# Side-chain changes in a minibinder against a fungal heme haloperoxidase family protein

Target sequence: MILKSTLLLCLAFTADAFAVRRGANDWSAPNVGDRRSPCPMVNALANHGYLPRNGLNVSLADLITGFTAAVNLDPAATTLVGQKALLTSTTGNNATFNLDDLNTHGIIEHDGSLSRNDIYFGDNHSFNMTIWESVASYFTDSTISIPTAAKARVARLQAAAAANPQFNLTADGTQFSFIETALYQSVFGNLDDGNARTDWVRVLFEKERLPFEEGFSRSASPITAAGILSLVNKVAAASI

Starting binder sequence: MTPEEVIKLLDDGILIEDPKERRKRLKEIMDIVVEAKKEDKELFGDSIYFAKFVAMFFMPDEDVKEFYRKLAEN

The two are predicted to dock like this:
Amino acid sequence: MILKSTLLLCLAFTADAFAVRRGANDWSAPNVGDRRSPCPMVNALANHGYLPRNGLNVSLADLITGFTAAVNLDPAATTLVGQKALLTSTTGNNATFNLDDLNTHGIIEHDGSLSRNDIYFGDNHSFNMTIWESVASYFTDSTISIPTAAKARVARLQAAAAANPQFNLTADGTQFSFIETALYQSVFGNLDDGNARTDWVRVLFEKERLPFEEGFSRSASPITAAGILSLVNKVAAASI
Amino acid sequence: MTPEEVIKLLDDGILIEDPKERRKRLKEIMDIVVEAKKEDKELFGDSIYFAKFVAMFFMPDEDVKEFYRKLAEN
């Protein structure tokens, strides 16, 4: 009784502290001044505290820890893209970047992304519902097959090229465009055939929240760099 | 060497923190990939594909060109 009462008081005291503050990985919207990125997955991780919630001075180690904990993306997979993020840095420390540094066009950010407009139109950072709905309109089933994901990506690129007189997708940008699709296929589906849950993908892009309430759970197996790139190849093959 | 062992070398190579040591090690690994392709192109197909992405993202242009040149020779 006394030991349980003491433990309850300690837990109640810590529970009161947590009741005043959100749990370490509970979702919350950014506060004023918090930095976010054009990437929905990065933003969701920051909104859950898997990355610094203020979005400042993020390191490659922070990315690796956060993506591993949140979605079981392995360190090599995170490093594949995350090494490029350091090239965008404005922190004065070449080992860190701020999340909105990722707005830098032509490093990772590219024309024809699934949910942001092209830099030519002035805002490549903000979620764009019109653009996203043009992509998501292809997602008519409960899961998103690789052929469906490929069609949606191609349609988005074609629409961007038609509307943007400066549309340009470099070799690197093309790879990041494929990785954008392969990432949601692997996280919300699987490395073999994608089939990401449509409702989970929509929650991620539209709310920048991990869809735990909708039944998503962290993959039990690591999402490997080789697996992501195998999906990239399958999406590319389906895009011909 | 197996395709899985080649993939593990690539994974370990990209995680090397020091850029100069990473570059040196990745060049060694790319030579291993070239030899794996000579041995059995079909068996190591996925390994070669992964190596091309690692080269593109982690190696300077001159090393990438050298790797592709060696790949084309067989």

The target was a heme haloperoxidase family profile domain-containing protein from sordariomyceta, possibly a single domain of it, and the binder was a helical miniprotein of 74 residues. All structures and binding outcomes described here were computed, and none was measured.

The site was largely helical and nonpolar. On the binder's first helix, Ile7 lay against target Ala226, Asp11 and Ile14 against target Ala76, and Leu15 against target Pro75. On its third helix, Tyr49, Phe50 and Phe53 gathered around target Leu229, Met56 met target Gln175, and Phe57 and Phe58 covered the surface around target Leu80. Each design was built from, and compared with, the best one so far, called the current lead.

## R22N and F50L

As far as predicted binding went, R22N with F50L was detrimental. Binder Phe50 had rested on target Ala225, Ala226 and Leu229, whereas binder Arg22 only grazed target Gln83. The variant could not be placed reliably. Loss of the ring's broad surface was a plausible cause, though the changes were not separated. The starting design remained the lead.

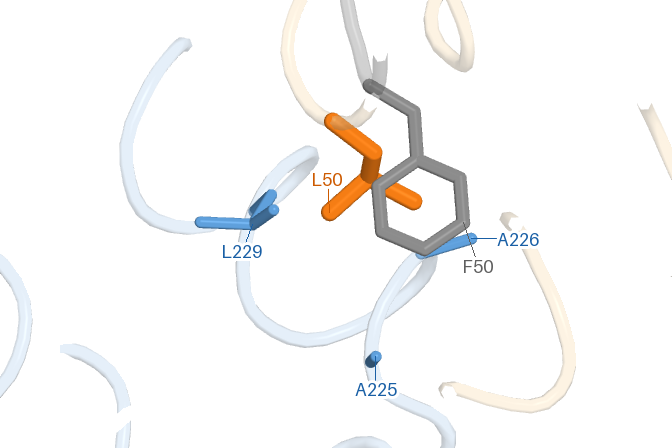
F50L laid onto the earlier pose, with the old side chain gray, the new one orange, and target Ala225, Ala226 and Leu229 blue. Only one of the repeated predictions is pictured each time, with dashes for its possible hydrogen bonds; a bond that most other predictions lack is treated as absent in the text.

## I7D and D46E

Together, I7D and D46E were expected to raise affinity greatly. Binder Asp7 kept isoleucine's contact with target Ala226. Binder Glu46 formed a hydrogen bond to target Ser230, where aspartate had lacked a steady partner, and binder Phe57 gained contact with target Asp172. The hydrogen bond may have helped, but neither change could be credited alone. Both were carried forward.

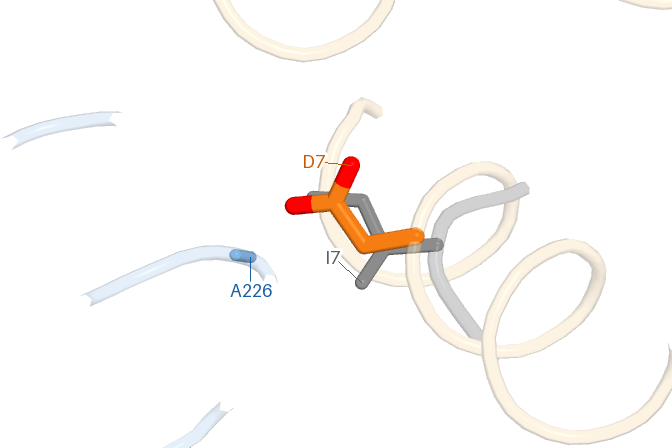
I7D beside target Ala226.

## I14Q

The predicted outcome of I14Q was a large loss of binding. Binder Ile14 had sat against the methyl group of target Ala76, and with glutamine no dependable arrangement of the complex emerged. A polar amide probably suited this surface poorly, since it would give up water without finding good replacement partners. Isoleucine stayed.

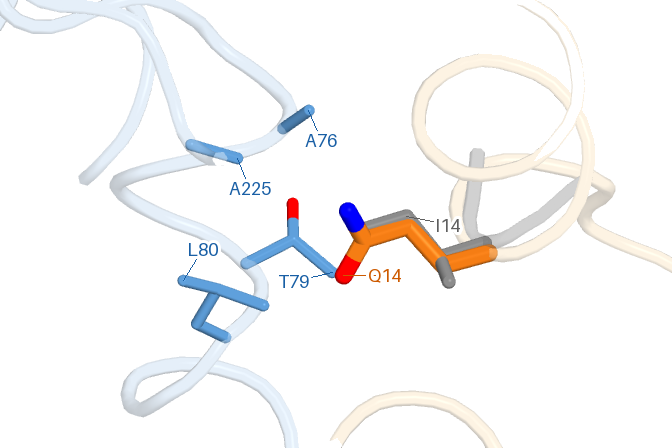
I14Q laid onto the earlier pose, near target Ala76, Thr79, Leu80 and Ala225.

## M56T and F58N

When M56T and F58N were modeled, the complex was strongly destabilized. Binder Met56 had touched target Gln175, while binder Phe58 spanned target Thr79, Leu80 and Gln83. Both replacements were smaller and more polar and presumably covered less surface, but the variant's geometry was too uncertain to show this. Neither was kept.

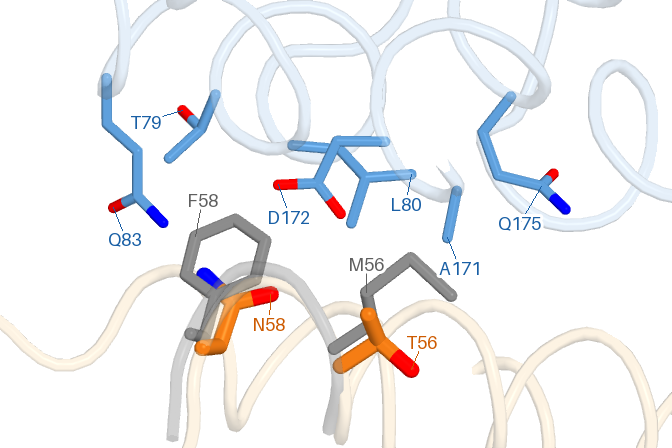
F58N and M56T with target Thr79, Leu80, Gln83, Ala171, Asp172 and Gln175.

## D7T and M56Q

In the computed complex, the variant with D7T and M56Q bound far less favorably than the current lead. Binder Thr7 only brushed target Ala226, against which aspartate had packed. Binder Gln56 exchanged methionine's contact with target Gln175 for a hydrogen bond to target Asp172. Meanwhile binder Phe57 lost that aspartate, and binder Ile14 reached target Thr79. A new hydrogen bond thus did not guarantee improvement, and the pair was dropped.

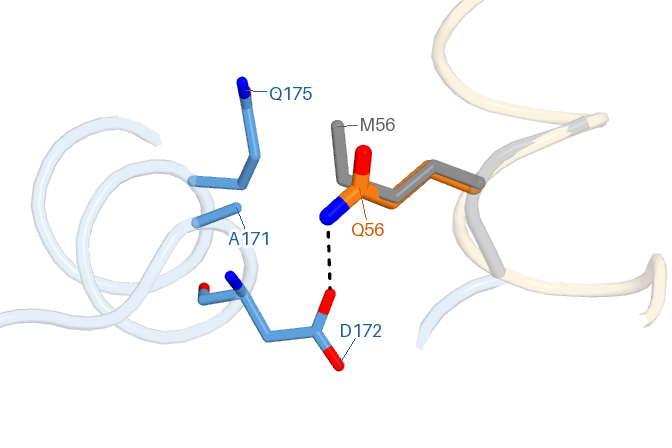
M56Q beside target Ala171, Asp172 and Gln175.

## I14F

Set against the current lead, the I14F variant was predicted to bind much more weakly. No trustworthy model showed what replaced the contact between binder Ile14 and target Ala76. Since both a polar amide and a larger nonpolar ring had fared badly, shape probably mattered here as well as hydrophobicity. The lead was unchanged.

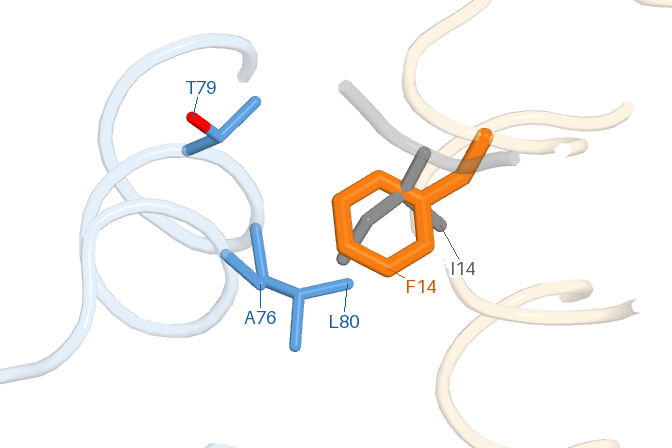
I14F near target Ala76, Thr79 and Leu80.

## D11F

For computed binding, D11F was highly detrimental. Binder Asp11 had touched target Ala76 and lain near the like charge of target Asp74, so removing its charge might have seemed helpful. Yet the variant had no well-defined placement, and the contacts did not explain why. The ring may have been too bulky. Aspartate was retained.

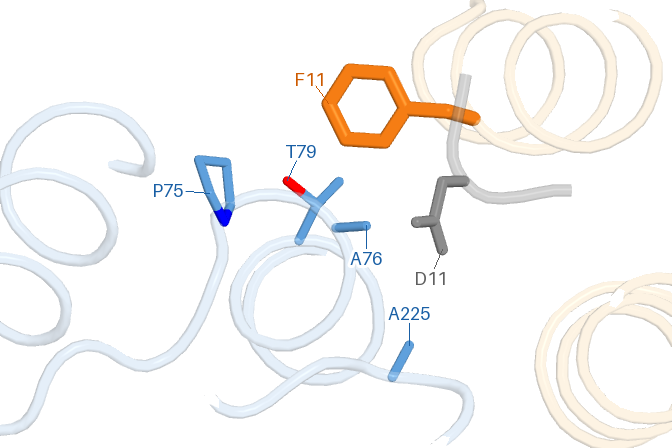
D11F with target Pro75, Ala76, Thr79 and Ala225.

## I14S and F57M

I14S and F57M in the binder were expected to lower affinity sharply. Binder Ile14 had covered target Ala76, and binder Phe57 had lodged among target Lys84, Asp172, Gln175 and Phe176. The new contacts could not be assigned with confidence. Either the small polar serine or the loss of the ring could have been responsible, and both changes were discarded.

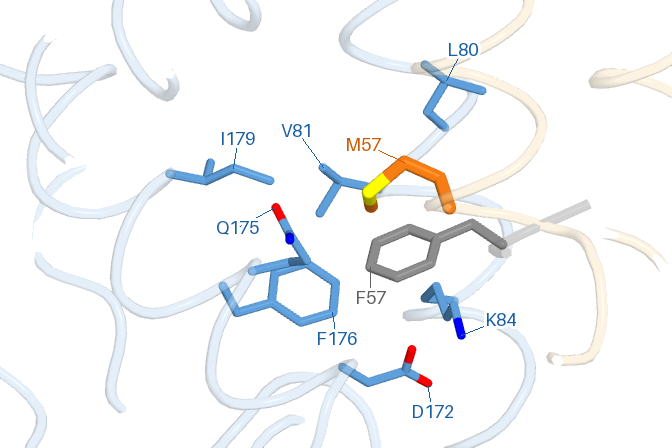
F57M among target Leu80, Lys84, Asp172, Gln175, Phe176 and Ile179.

## F50Y and D61K

The modeled outcome of F50Y with D61K was a gain in binding. Binder Tyr50 covered target Ala225, Ala226 and Leu229 just as phenylalanine had, and binder position 61, on the fourth helix, made no lasting contact with either side chain. Binder Ile14 added a contact with target Thr79, but the changed residues' own contacts did not explain the gain. This design became the current lead.

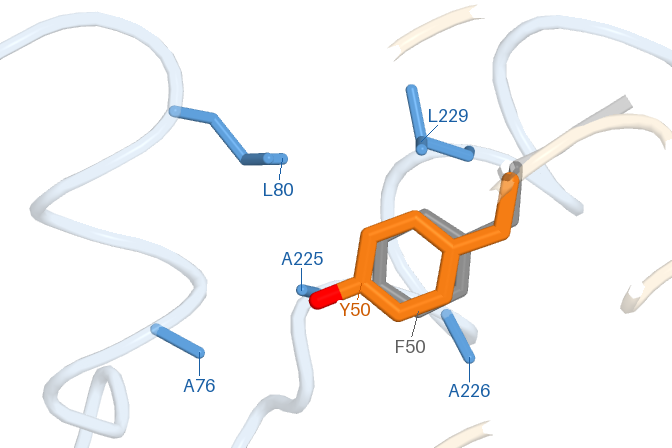
F50Y with target Ala76, Leu80, Ala225, Ala226 and Leu229.

## Y49M and Y50V

When Y49M and Y50V were modeled, the complex was greatly destabilized. Binder Tyr49 had hydrogen-bonded to target Gln175 and leaned on target Leu229 and Asn233, of which methionine kept only Asn233. Binder Val50 held target Ala226 and Leu229 but lost Ala225, and binder Phe57 traded target Asp172 for Leu80. The two rings together apparently supplied a reach that their replacements lacked. Both tyrosines stayed.

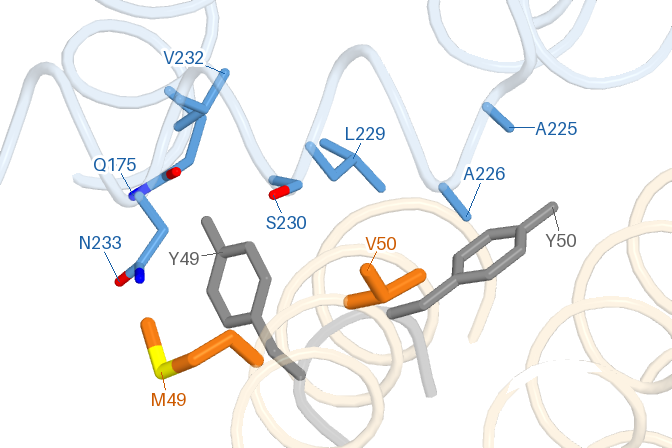
Y49M and Y50V near target Gln175, Ala225, Ala226, Leu229 and Asn233.

## M56K

In the modeled complex, the M56K variant bound about as favorably as the current lead. Binder Met56 had lain along target Ala171, Asp172 and Gln175, whereas lysine formed a salt bridge with that Asp172. The charge pair may only have repaid the lost packing and the cost of shedding water. Methionine was kept.

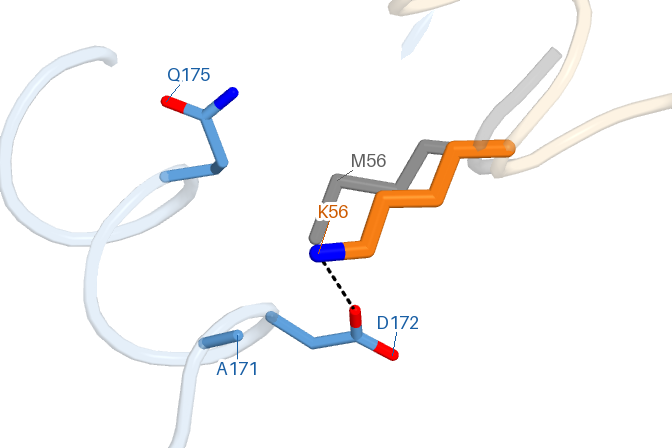
M56K beside target Ala171, Asp172 and Gln175.

## F53V

Compared with the current lead, the F53V variant was predicted to bind more tightly. Binder Phe53 had contacted target Leu80, Gln175, Ile179 and Leu229, and valine kept only the two leucines. However, binder Ile14 and Phe57 now both reached target Leu80, and binder Tyr49 packed against target Gln175. The smaller side chain probably let its neighbors settle closer to the target. F53V was carried forward.

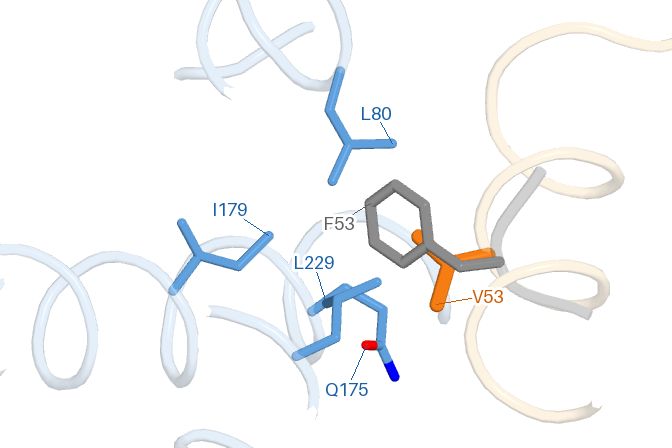
F53V among target Leu80, Gln175, Ile179 and Leu229.

## M56L

As far as predicted binding went, M56L was essentially neutral. Binder Leu56 preserved methionine's contacts with target Ala171 and Asp172 but not Gln175. As with lysine, that last contact appeared dispensable at this position. The current lead stood.

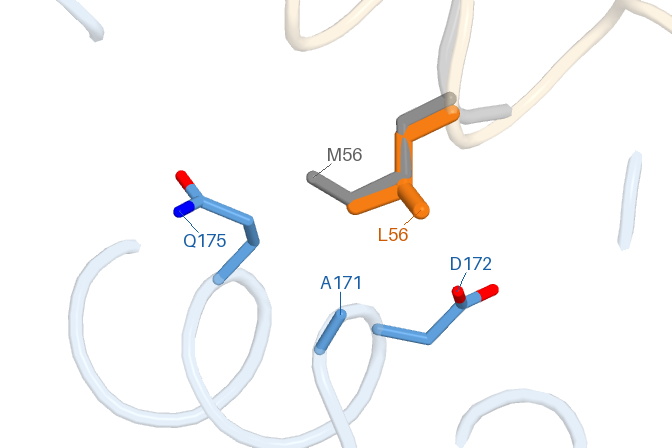
M56L beside target Ala171, Asp172 and Gln175.

## L15N and E46D

L15N with E46D was expected to lower affinity substantially. Binder Leu15 had covered target Pro75, Ala76 and Thr79, while asparagine offered only a hydrogen bond to that threonine. Binder Asp46 maintained both of glutamate's interactions with target Ser230, the hydrogen bond and the packing. The contacts therefore pointed toward lost nonpolar coverage at binder position 15, although that change was not isolated. Neither was adopted.

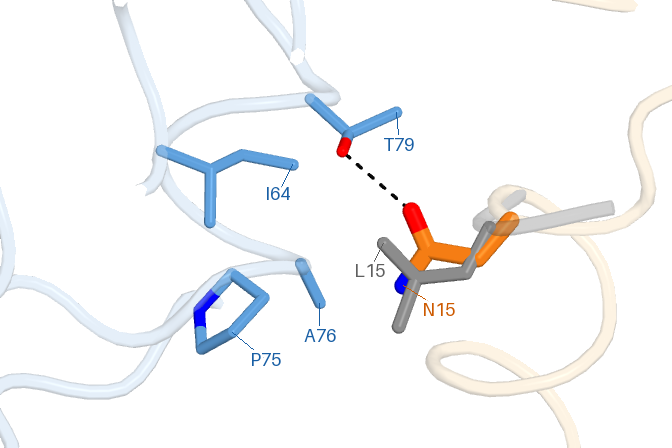
L15N near target Ile64, Pro75, Ala76 and Thr79.

## Y50F

The computed outcome of Y50F was no real change in binding. Either ring at binder position 50 rested on target Ala225, Ala226 and Leu229. The hydroxyl thus seemed unimportant in this background, which cautioned against crediting it with the earlier gain from F50Y and D61K. Tyrosine remained.

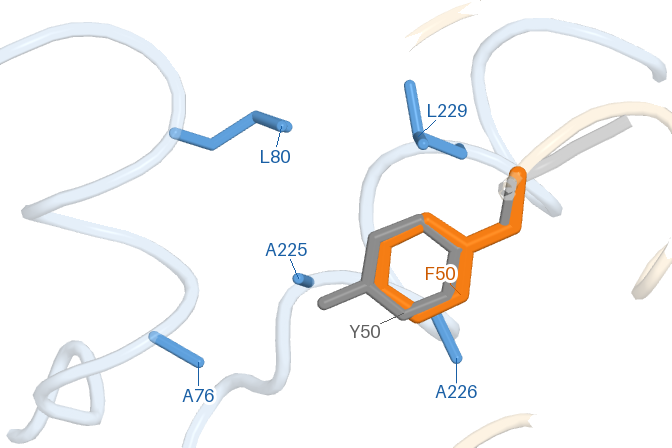
Y50F with target Ala76, Leu80, Ala225, Ala226 and Leu229.

## F57W

When F57W was modeled, the stability of the complex was largely unaffected. Binder Trp57 kept phenylalanine's contacts with target Leu80, Lys84, Gln175 and Phe176, added Ile179, and replaced packing on Asp172 with a hydrogen bond. In return, binder Tyr49 lost its packing against target Gln175, and binder Met56 lost target Ala171 and Asp172. Gains and losses apparently canceled, and the lead kept phenylalanine.

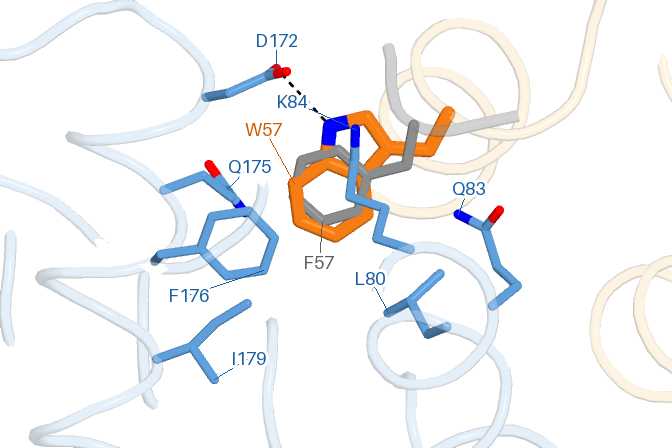
F57W among target Leu80, Lys84, Asp172, Gln175, Phe176 and Ile179.

## F57N

In the predicted complex, the F57N variant bound far less favorably than the current lead. Binder Asn57 still touched target Leu80 and made a backbone hydrogen bond with target Gln83, but gave up target Lys84, Asp172, Gln175 and Phe176. Binder Ile14, Leu15 and Tyr49 also lost packing. Given the tolerance for tryptophan, a large ring here probably supported the wider interface. The change was not kept.

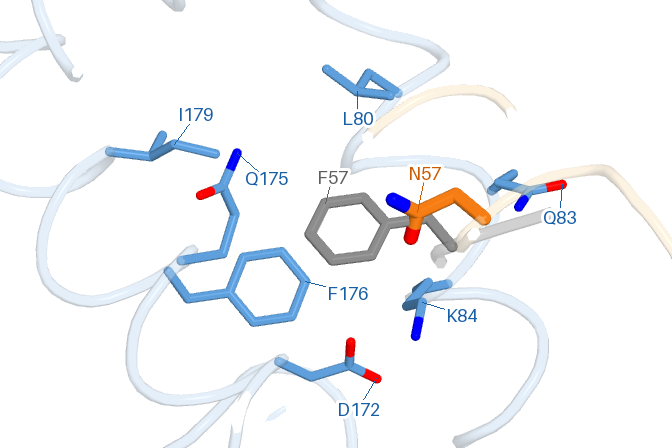
F57N among target Leu80, Gln83, Lys84, Asp172, Gln175 and Phe176.

## L15I and F58L

Relative to the current lead, the variant with L15I and F58L was computed to bind much more weakly. Binder Leu15 and Phe58 had both met target Thr79, the former also covering target Pro75 and Ala76, the latter target Leu80 and Gln83. No convincing complex was obtained. Both replacements were nonpolar, so branching or size probably mattered at one position or both. The lead was unchanged.

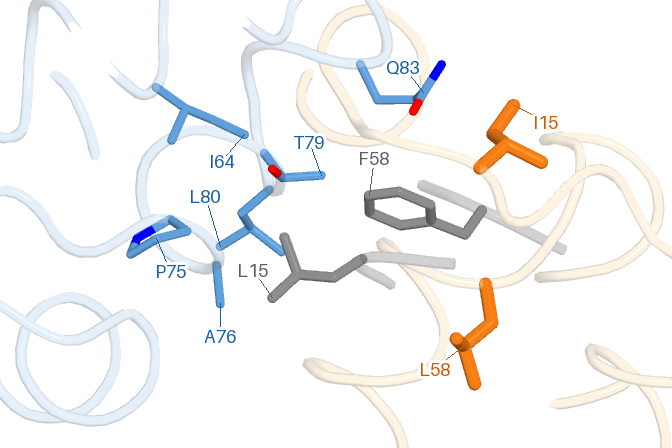
L15I and F58L laid onto the earlier pose, near target Pro75, Ala76, Thr79, Leu80 and Gln83.

## The final design and the target's preferences

The best design overall was the F53V variant, which also carried I7D, D46E, F50Y and D61K. It was predicted to bind far better than the start, and its interface was modeled with confidence.

Final binder sequence: MTPEEVDKLLDDGILIEDPKERRKRLKEIMDIVVEAKKEDKELFGESIYYAKVVAMFFMPKEDVKEFYRKLAEN

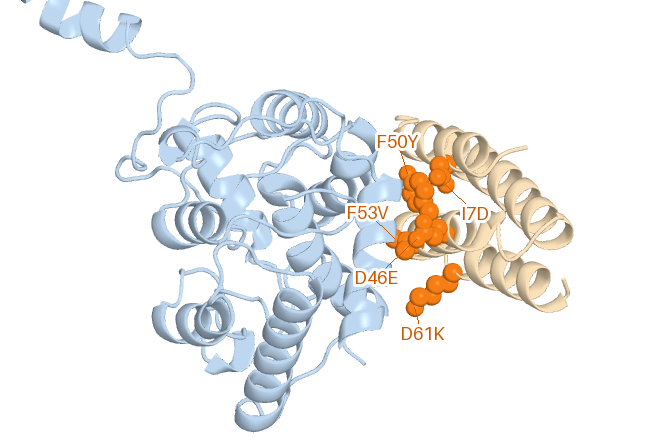
The final complex, with the target pale blue, the binder pale orange, and side chains that differ from the start as orange spheres.

On the binder's first helix, the predictions favored aliphatic Ile14 and Leu15 over the target surface from Pro75 to Leu80. On the third, they favored aromatic rings at binder positions 49 and 50 around target Leu229, phenylalanine or tryptophan at 57 against target Phe176, and phenylalanine at 58 against target Thr79, Leu80 and Gln83. Between these, compact valine was preferred to phenylalanine at binder position 53. The case for binder Leu15 and the rings at 49, 50 and 58 rested on paired changes.

The predictions also favored binder Asp7 and Glu46 as a pair, facing target Ala226 and Ser230, while binder position 56 accepted methionine, leucine or lysine. They disfavored phenylalanine at binder positions 11 and 14, and polar replacements in the main nonpolar contacts, even where these brought a new hydrogen bond.